Designing a nanobody against an Alteromonadales histidine kinase

The starting design is a 112-residue nanobody (VHH) that sits against a helical face of its target, a histidine kinase from Alteromonadales, or possibly one domain of it. Everything described here, structures and outcomes alike, comes from a structure prediction model and may differ from real binding.

Target sequence: MEKTVLKSSGQKSESLSPPDLTGKHILVAEDNKINQMLIKAILKSTQAALTIVENGTQAVDAVMHTHFDLILMDIHMPEMDGNEAQRQISKSHADMPVIALTANVMTEDVKGYLAQGFVAHVGKPIDMNNLYQVLARFSTSSEP

Starting nanobody sequence: EVQLVESGGGLVQAGGSLRLSCVASGITDSNHIIAWYRQPPGNERDWVATIILGVEDDADSVKGRFTVSRDNAKNTLYLQMNSLEPEDTATYYCWDDQRSIWGQGTLVTVSS

Here is the predicted structure of the unmutated complex.
């Protein structure tokens, strides 16, 4: 028996508006296939072009050969981790915004990422609204 | 607890179609990531297709031929397989990423 379901069917999750990143090219360094696909799905509505690499070595190489507007960098990757990749990229591309993707979001960990030159962080598991919020800060179209 | 049960496998001639189902019981969150994988005979499991937030992604080897969809009301993930080739012969599994569990698998055999 349907009793008071009229307003329950109207319950929709409020999605934040994705930032407009048209014309922007984001490098994503993430070795986990499911996380790669989640990031692709979240960023589809931003209109950003994406390049996905699987380790820090590939990230450094990609930056040397292609222009990127920002990098989403997983900290824990095989071969070269995200901290080392950020260090190498900063030597040649000091103004490259690099955002850390990390499970370690305690206050002391965050201070560590900022001290290493990451401009922001996003906790795992990756949340759509949080990623949009972080990306809006670095989009030229959303500058206050 | 989450339990995944695949069905719909069988023998089909090359060029044919099959539709696989993965029924997930015990899932209370529609944000569970459930993906299709396959294991060809004598090989490792390979990712096939996933749908996340309404966005489908497929392996290059099946792009254009396979379509993944999800019915949240039935807690079911589907894999529509068209234009099947002998190389598609494999046991097909669904995978729950949050719980790191596999279903039992369903065998697809594509004959030439």
């Amino acid at each position: 028996m349907e009793k008071t379901v009229l307003k329950s069917s109207g319950q929709k999750s409020e999605s934040l508006s994705p930032p407009d990143l048209t014309g922007k090219h984001i490098l994503v360094a993430e070795d986990n296939k499911i996380n790669q696909m989640l990031i692709k799905a979240i960023l589809k509505s931003t209109q950003a072009a994406l390049t996905i690499v699987e380790n820090g070595t590939q990230a450094v190489d990609a930056v040397m050969h292609t222009h990127f507007d920002l990098i989403l960098m997983d900290i824990h990757m095989p071969e070269m981790d995200g901290n080392e990749a950020q260090r190498q990229i900063s030597k040649s591309h000091a103004d490259m915004p690099v955002i850390a993707l990390t499970a370690n979001v305690m206050t002391e960990d965050v201070k560590g990422y900022l001290a290493q030159g990451f401009v922001a962080h996003v906790g795992k598991p990756i949340d759509m609204n949080n990623l949009y919020q972080v990306l809006a800060r670095f989009s030229t179209s959303s500058e206050p | 607890e989450v339990q995944l049960v695949e069905s719909g496998g069988g023998l089909v001639q090359a060029g044919g179609s099959l539709r696989l189902s993965c029924v997930a019981s015990g899932i209370t969150d529609s944000n569970h990531i459930i993906a299709w994988y396959r294991q060809p005979p004598g090989n490792e499991r390979d990712w096939v297709a996933t749908i996340i937030l309404g966005v489908e992604d497929d392996a290059d080897s099946v792009k254009g031929r396979f379509t993944v969809s999800r019915d949240n009301a039935k807690n079911t993930l589907y894999l529509q397989m068209n234009s099947l080739e002998p190389e598609d012969t494999a046991t097909y599994y669904c995978w729950d990423d949050q719980r790191s569990i596999w279903g039992q698998g369903t065998l697809v055999t594509v004959s030439s």

Residues are numbered sequentially along each chain, not by an antibody scheme. The nanobody's CDR2 loop makes most of the contacts: T50, I52, L53 and V55 cover the target's M37, L38, A41, I42 and K44, while D57 rests on target M37 and forms a salt bridge with target K40. Framework residue W47 lies against target K33 and M37, and both I33 in CDR1 and D97 in CDR3 touch target I34. All swaps are in the binder, and each design is compared with the baseline, the best design up to that point.

1. What happens with I33->F in CDR1 and T50->M in CDR2? Result: predicted affinity is lower. In the baseline, binder I33 touches target I34 and binder T50 touches target M37. Both replacements are larger and hydrophobic, which could suit these greasy partners, yet the model cannot place the binder with confidence. Crowding is possible, but the two swaps cannot be judged separately.

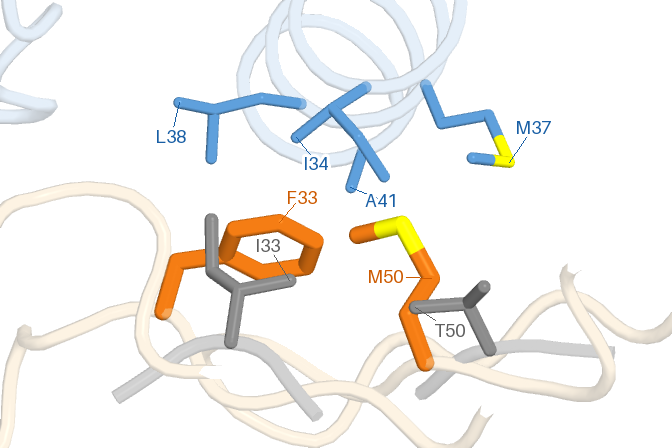
Swaps T50->M and I33->F near target I34, M37, L38 and A41, with old side chains in gray, new ones in orange and target residues in blue. The close-ups each come from a single predicted structure, whose polar contacts are dashed; some don't hold up in repeat predictions, and the text doesn't count them.

2. How do I33->T and T50->P fare at the same positions? Result: they lower predicted affinity, and no reliable pose emerges. Threonine offers target I34 less hydrophobic surface than isoleucine does. Proline, replacing the residue against target M37, restricts the backbone and may distort the base of CDR2.

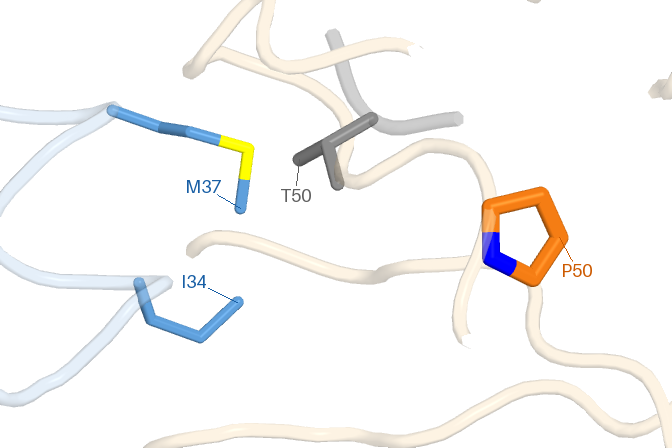
T50->P beside target I34 and M37, with the variant laid onto the baseline's pose.

3. What about A35->Y in CDR1, with I52->F and V55->G in CDR2? Result: predicted affinity falls below the baseline's. Binder A35 only grazes target I34, I52 lies across target M37, L38 and A41, and V55 meets target A41 and K44. The swaps add rings at the first two sites and remove the side chain at the third. The pose becomes uncertain, leaving no contacts to show which change matters.

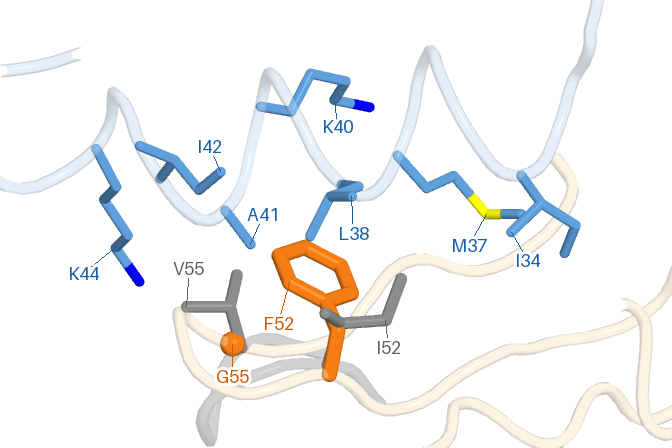
I52->F and V55->G near target M37, L38, A41 and K44, with the variant overlaid on the baseline's pose.

4. How does the design respond to D57->Y in CDR2 and D97->G in CDR3? Result: its predicted affinity is lower. Tyrosine cannot form binder D57's salt bridge with target K40, and glycine has no side chain to lay against target I34. Glycine may also loosen CDR3, but without a dependable pose neither swap can be singled out.

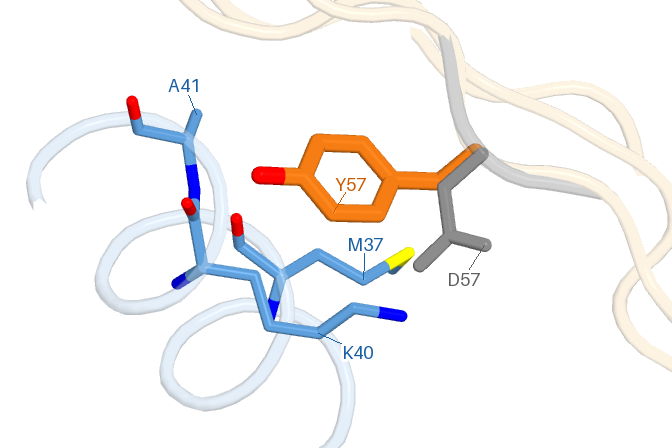
D57->Y by target M37, K40 and A41, shown on the baseline's pose.

5. What do T50->W and I52->W do in CDR2? Result: this pair gives lower predicted affinity. The original residues share target M37, with binder I52 also reaching target L38 and A41. The model finds no convincing placement, perhaps because two tryptophans so close together are too bulky for this stretch of helix.

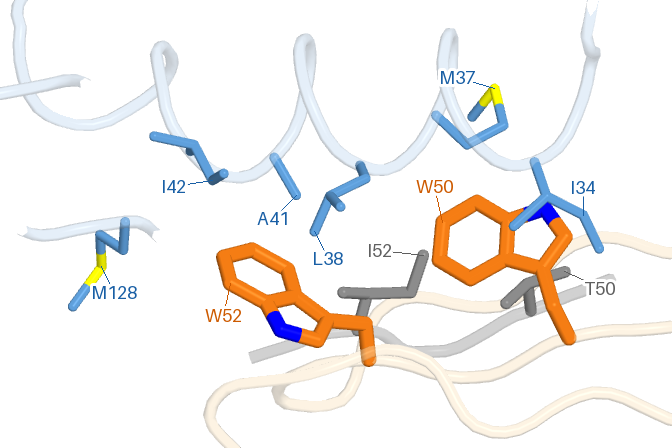
I52->W and T50->W near target I34, M37, L38 and A41.

6. What follows from V55->E and D57->W in CDR2? Result: predicted affinity is higher, and this design becomes the baseline. Binder V55 made only nonpolar contact with target A41 and K44, whereas E55 forms a salt bridge with K44. Binder W57 gives up the salt bridge with target K40 but spreads over target M37, K40 and A41, while binder I52 loses touch with A41. The pair probably helps by keeping a charge partner for a lysine while covering more hydrophobic surface, though the credit cannot be divided.

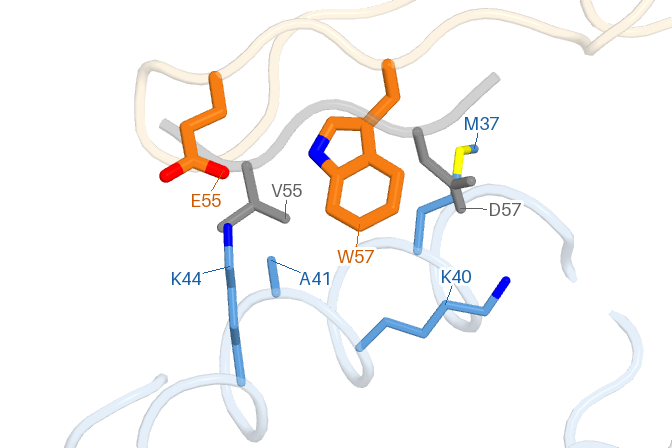
D57->W and V55->E with target M37, K40, A41 and K44.

7. What comes of I33->T in CDR1, plus I52->E and E55->D in CDR2? Result: predicted affinity is much lower, with no trustworthy pose. Binder I33 now lies against target I34 and L38, and I52 against target M37 and L38, so the swaps bring a polar group and a charge to a greasy patch. That is plausibly costly. Aspartate at 55 keeps its charge but has less reach toward target K44.

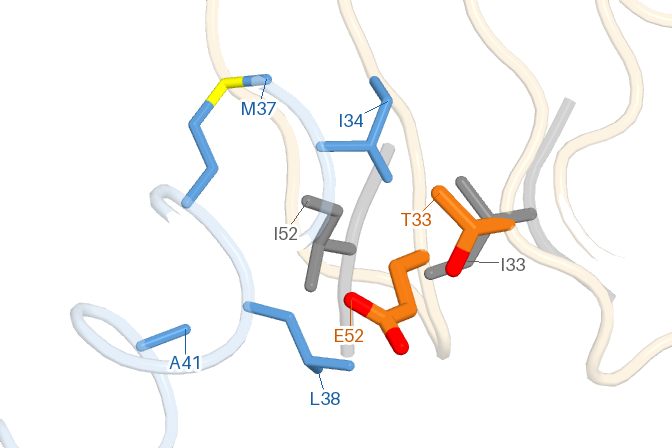
I52->E and I33->T near target I34, M37, L38 and A41, superimposed on the baseline's pose.

8. Where do T50->I and L53->H in CDR2 take the design? Result: to a far lower predicted affinity. Isoleucine is a modest change beside target M37, but histidine puts a polar ring where binder L53 nestles against target L38, A41 and I42. That mismatch is a reasonable suspect, although the pose is too uncertain to confirm it.

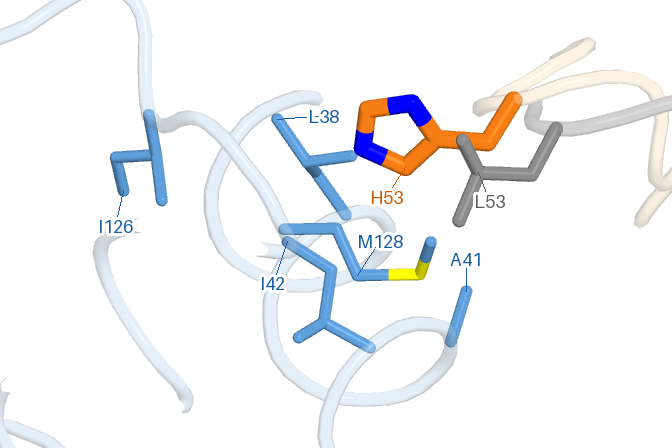
L53->H among target L38, A41, I42 and M128, placed on the baseline's pose.

9. How do three CDR2 swaps, T50->G, I52->M and E55->I, work together? Result: predicted affinity ends up much lower, and the binder has no well-defined placement. Glycine removes the side chain touching target M37, methionine is more flexible than the isoleucine on target M37 and L38, and I55 cannot pair with the charge of target K44. Any of these could contribute.

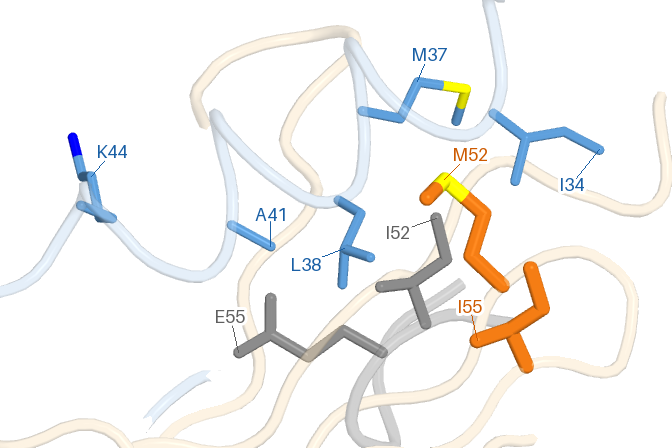
I52->M and E55->I near target M37, L38, A41 and K44.

10. What is the effect of I52->F in CDR2, with D97->Y and Q98->M in CDR3? Result: the design has higher predicted affinity, and all three swaps enter the baseline. Binder D97 touched target I34 and hydrogen-bonded to target N32. Y97 instead lies among target I34, N35, L38, P125 and I126, with hydrogen bonds to N35 and the backbone of I126. Binder M98 settles on target P125, which glutamine only brushed, and F52 covers target L38 and A41 in place of M37 and L38.

Elsewhere, binder W47 gains target I34, while binder I33, T50 and W57 lose target I34, M37 and K40, respectively. Tyrosine's mix of ring and hydroxyl seems well suited to this partly polar site, but no swap is isolated. I52->F also appeared in design 3, so the accompanying residues evidently matter.

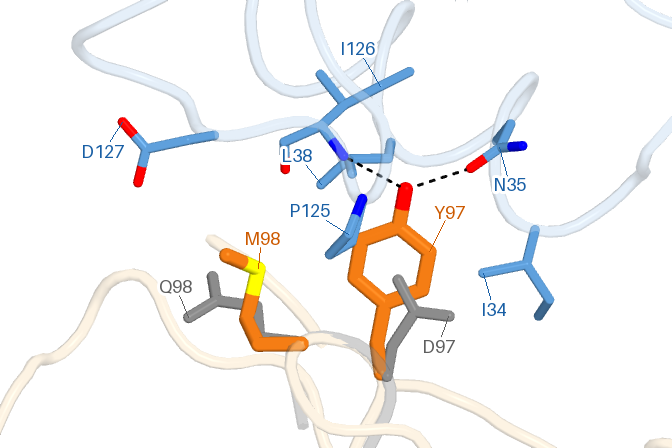
D97->Y and Q98->M with target I34, N35, L38, P125 and I126, the old binder laid onto the new pose.

11. What happens with N31->T in CDR1 and Y97->F in CDR3? Result: predicted affinity is far lower, and confidence in the pose is lost. Binder N31 hydrogen-bonds to target D127 in the baseline, and the shorter threonine may not reach it. Phenylalanine keeps the ring at 97 but lacks the hydroxyl that probably supports bonding to target N35 or I126.

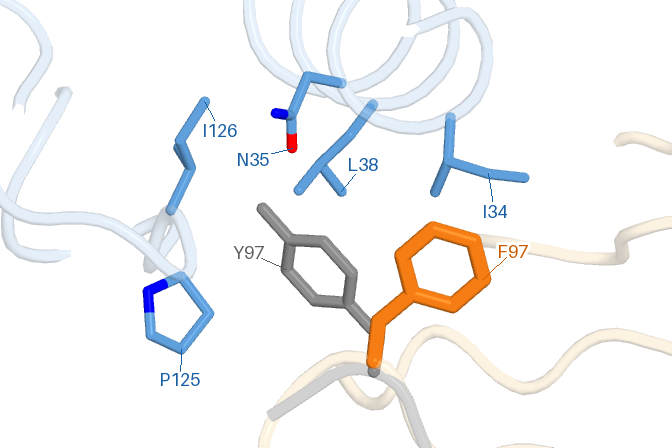
Y97->F beside target N35, L38, P125 and I126, overlaid on the baseline's pose.

12. And what of F52->I in CDR2 with Y97->T in CDR3? Result: a much lower predicted affinity, without a credible pose. Isoleucine restores the original residue facing target L38 and A41. Threonine has a hydroxyl, but is probably too short to span from target I34 to I126 as tyrosine does.

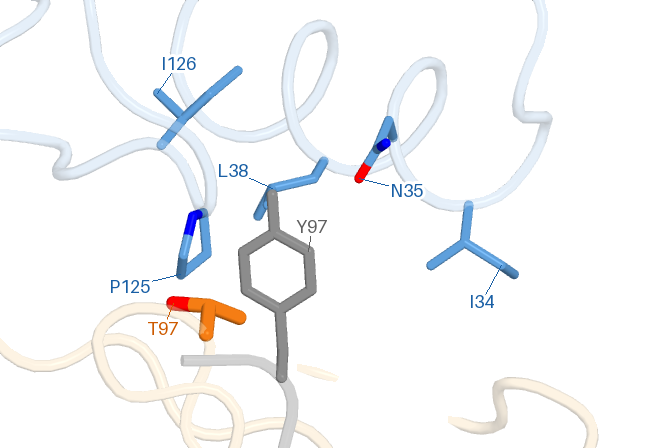
Y97->T with target I34, N35, L38, P125 and I126.

13. How do N31->L and I33->D in CDR1 compare with the baseline? Result: they leave predicted affinity far lower, and the model cannot settle on a pose. Leucine's side chain cannot hydrogen-bond to target D127, and aspartate puts a charge where binder I33 touches target L38. Each appears a poor chemical match for its partner.

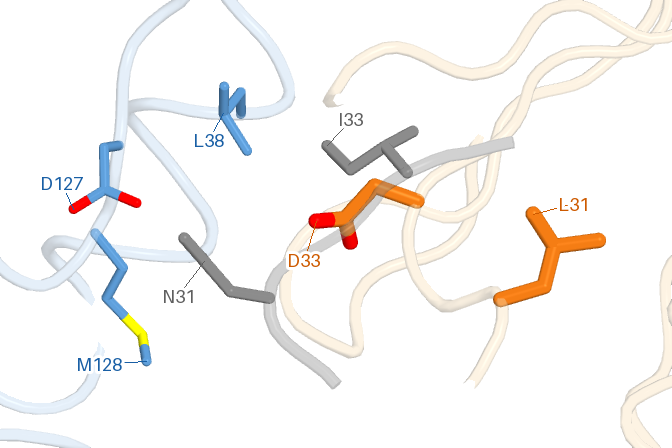
N31->L and I33->D near target L38, D127 and M128, shown on the baseline's pose.

14. What changes with N31->I, E55->W and Y97->H, one in each CDR? Result: predicted affinity is lower. Binder I31 makes no lasting contact, losing the bond to target D127. W55 rests on target A41 and K44 but forms no salt bridge. H97 keeps target L38, P125 and the bond to the I126 backbone, yet loses target I34 and N35. Binder I33 leaves target L38, while T50 and L53 pick up target M37 and I42. The lost polar bonds may outweigh the added packing.

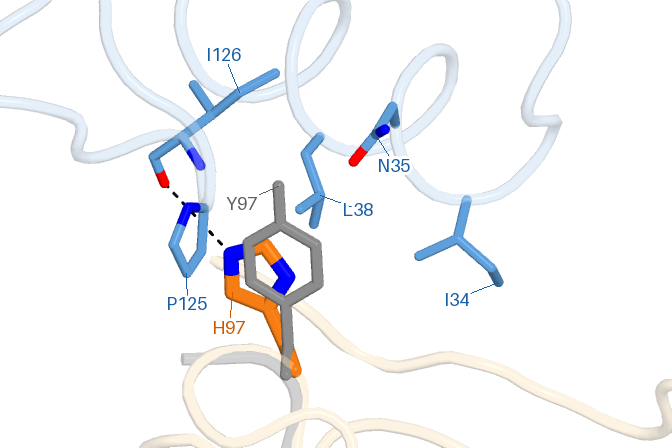
Y97->H with target I34, N35, L38, P125 and I126.

15. What do E56->T in CDR2 and S100->N in CDR3 bring? Result: predicted affinity is much higher, making this the baseline. Neither position touches the target consistently, before or after. Elsewhere, binder T50 gains contact with target M37 and L53 with target I42, but those gains also occurred in design 14, so the contacts do not explain the result. An indirect effect on loop shape or charge is possible.

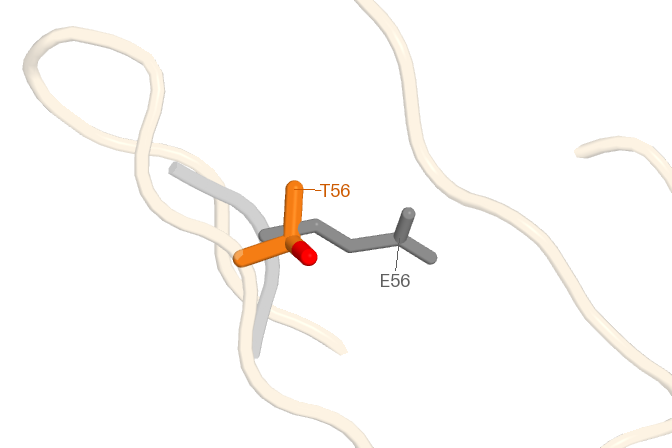
E56->T, with no target residue near enough to be drawn.

16. How does the design fare with N31->S and I34->L in CDR1, plus T50->F in CDR2? Result: predicted affinity is far lower. Binder position 31 has no stable contact in this baseline or after the swap. The binder's I34 touches target L38, but leucine there loses the contact. Binder F50 reaches target L38 as well as M37, while L53 comes off target I42. The new ring may disturb the neighbouring fit, though its effect is not isolated.

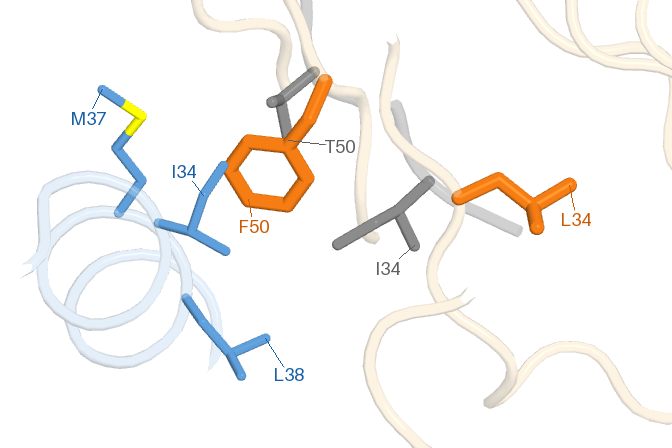
T50->F and I34->L in the binder, near target I34, M37 and L38.

Design 15 is the best overall, with a confidently modelled interface and a much higher predicted affinity than the start. It carries I52->F, V55->E, E56->T, D57->W, D97->Y, Q98->M and S100->N.

Final nanobody sequence: EVQLVESGGGLVQAGGSLRLSCVASGITDSNHIIAWYRQPPGNERDWVATIFLGETWDADSVKGRFTVSRDNAKNTLYLQMNSLEPEDTATYYCWDYMRNIWGQGTLVTVSS

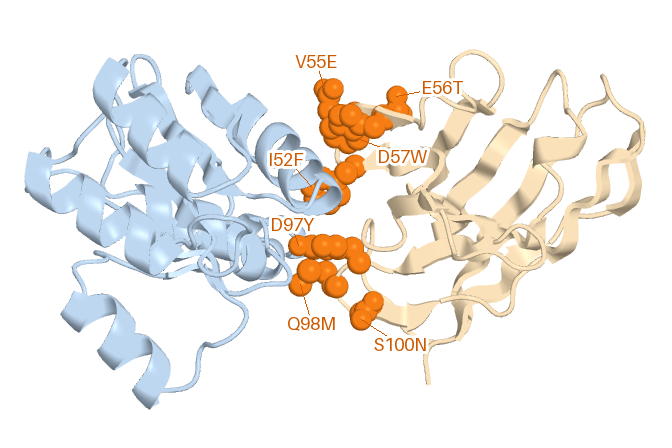
The whole final complex, with the target in pale blue, the binder in pale orange and side chains that differ from the start as orange spheres.

For this target, the predictions favor hydrophobic cover over the helical patch of I34, M37, L38, A41 and I42. The binder supplies it through I34, W47, F52, L53, W57 and W95, with a small threonine at 50 against target M37. At the patch's edge, they favor a glutamate at binder 55 to pair with target K44. Toward the target's P125 to D127 loop, they favor methionine at 98 and tyrosine at 97, which both packs and hydrogen-bonds to target N35 and the I126 backbone. T56 and N100 are worth keeping despite their lack of steady contact.

The predictions argue against polar or charged replacements at binder 33, 52 and 53, against replacing T50, and against exchanging Y97 for a residue without its reach or its hydroxyl. Because every design combines swaps, these preferences are inferences from groups of changes.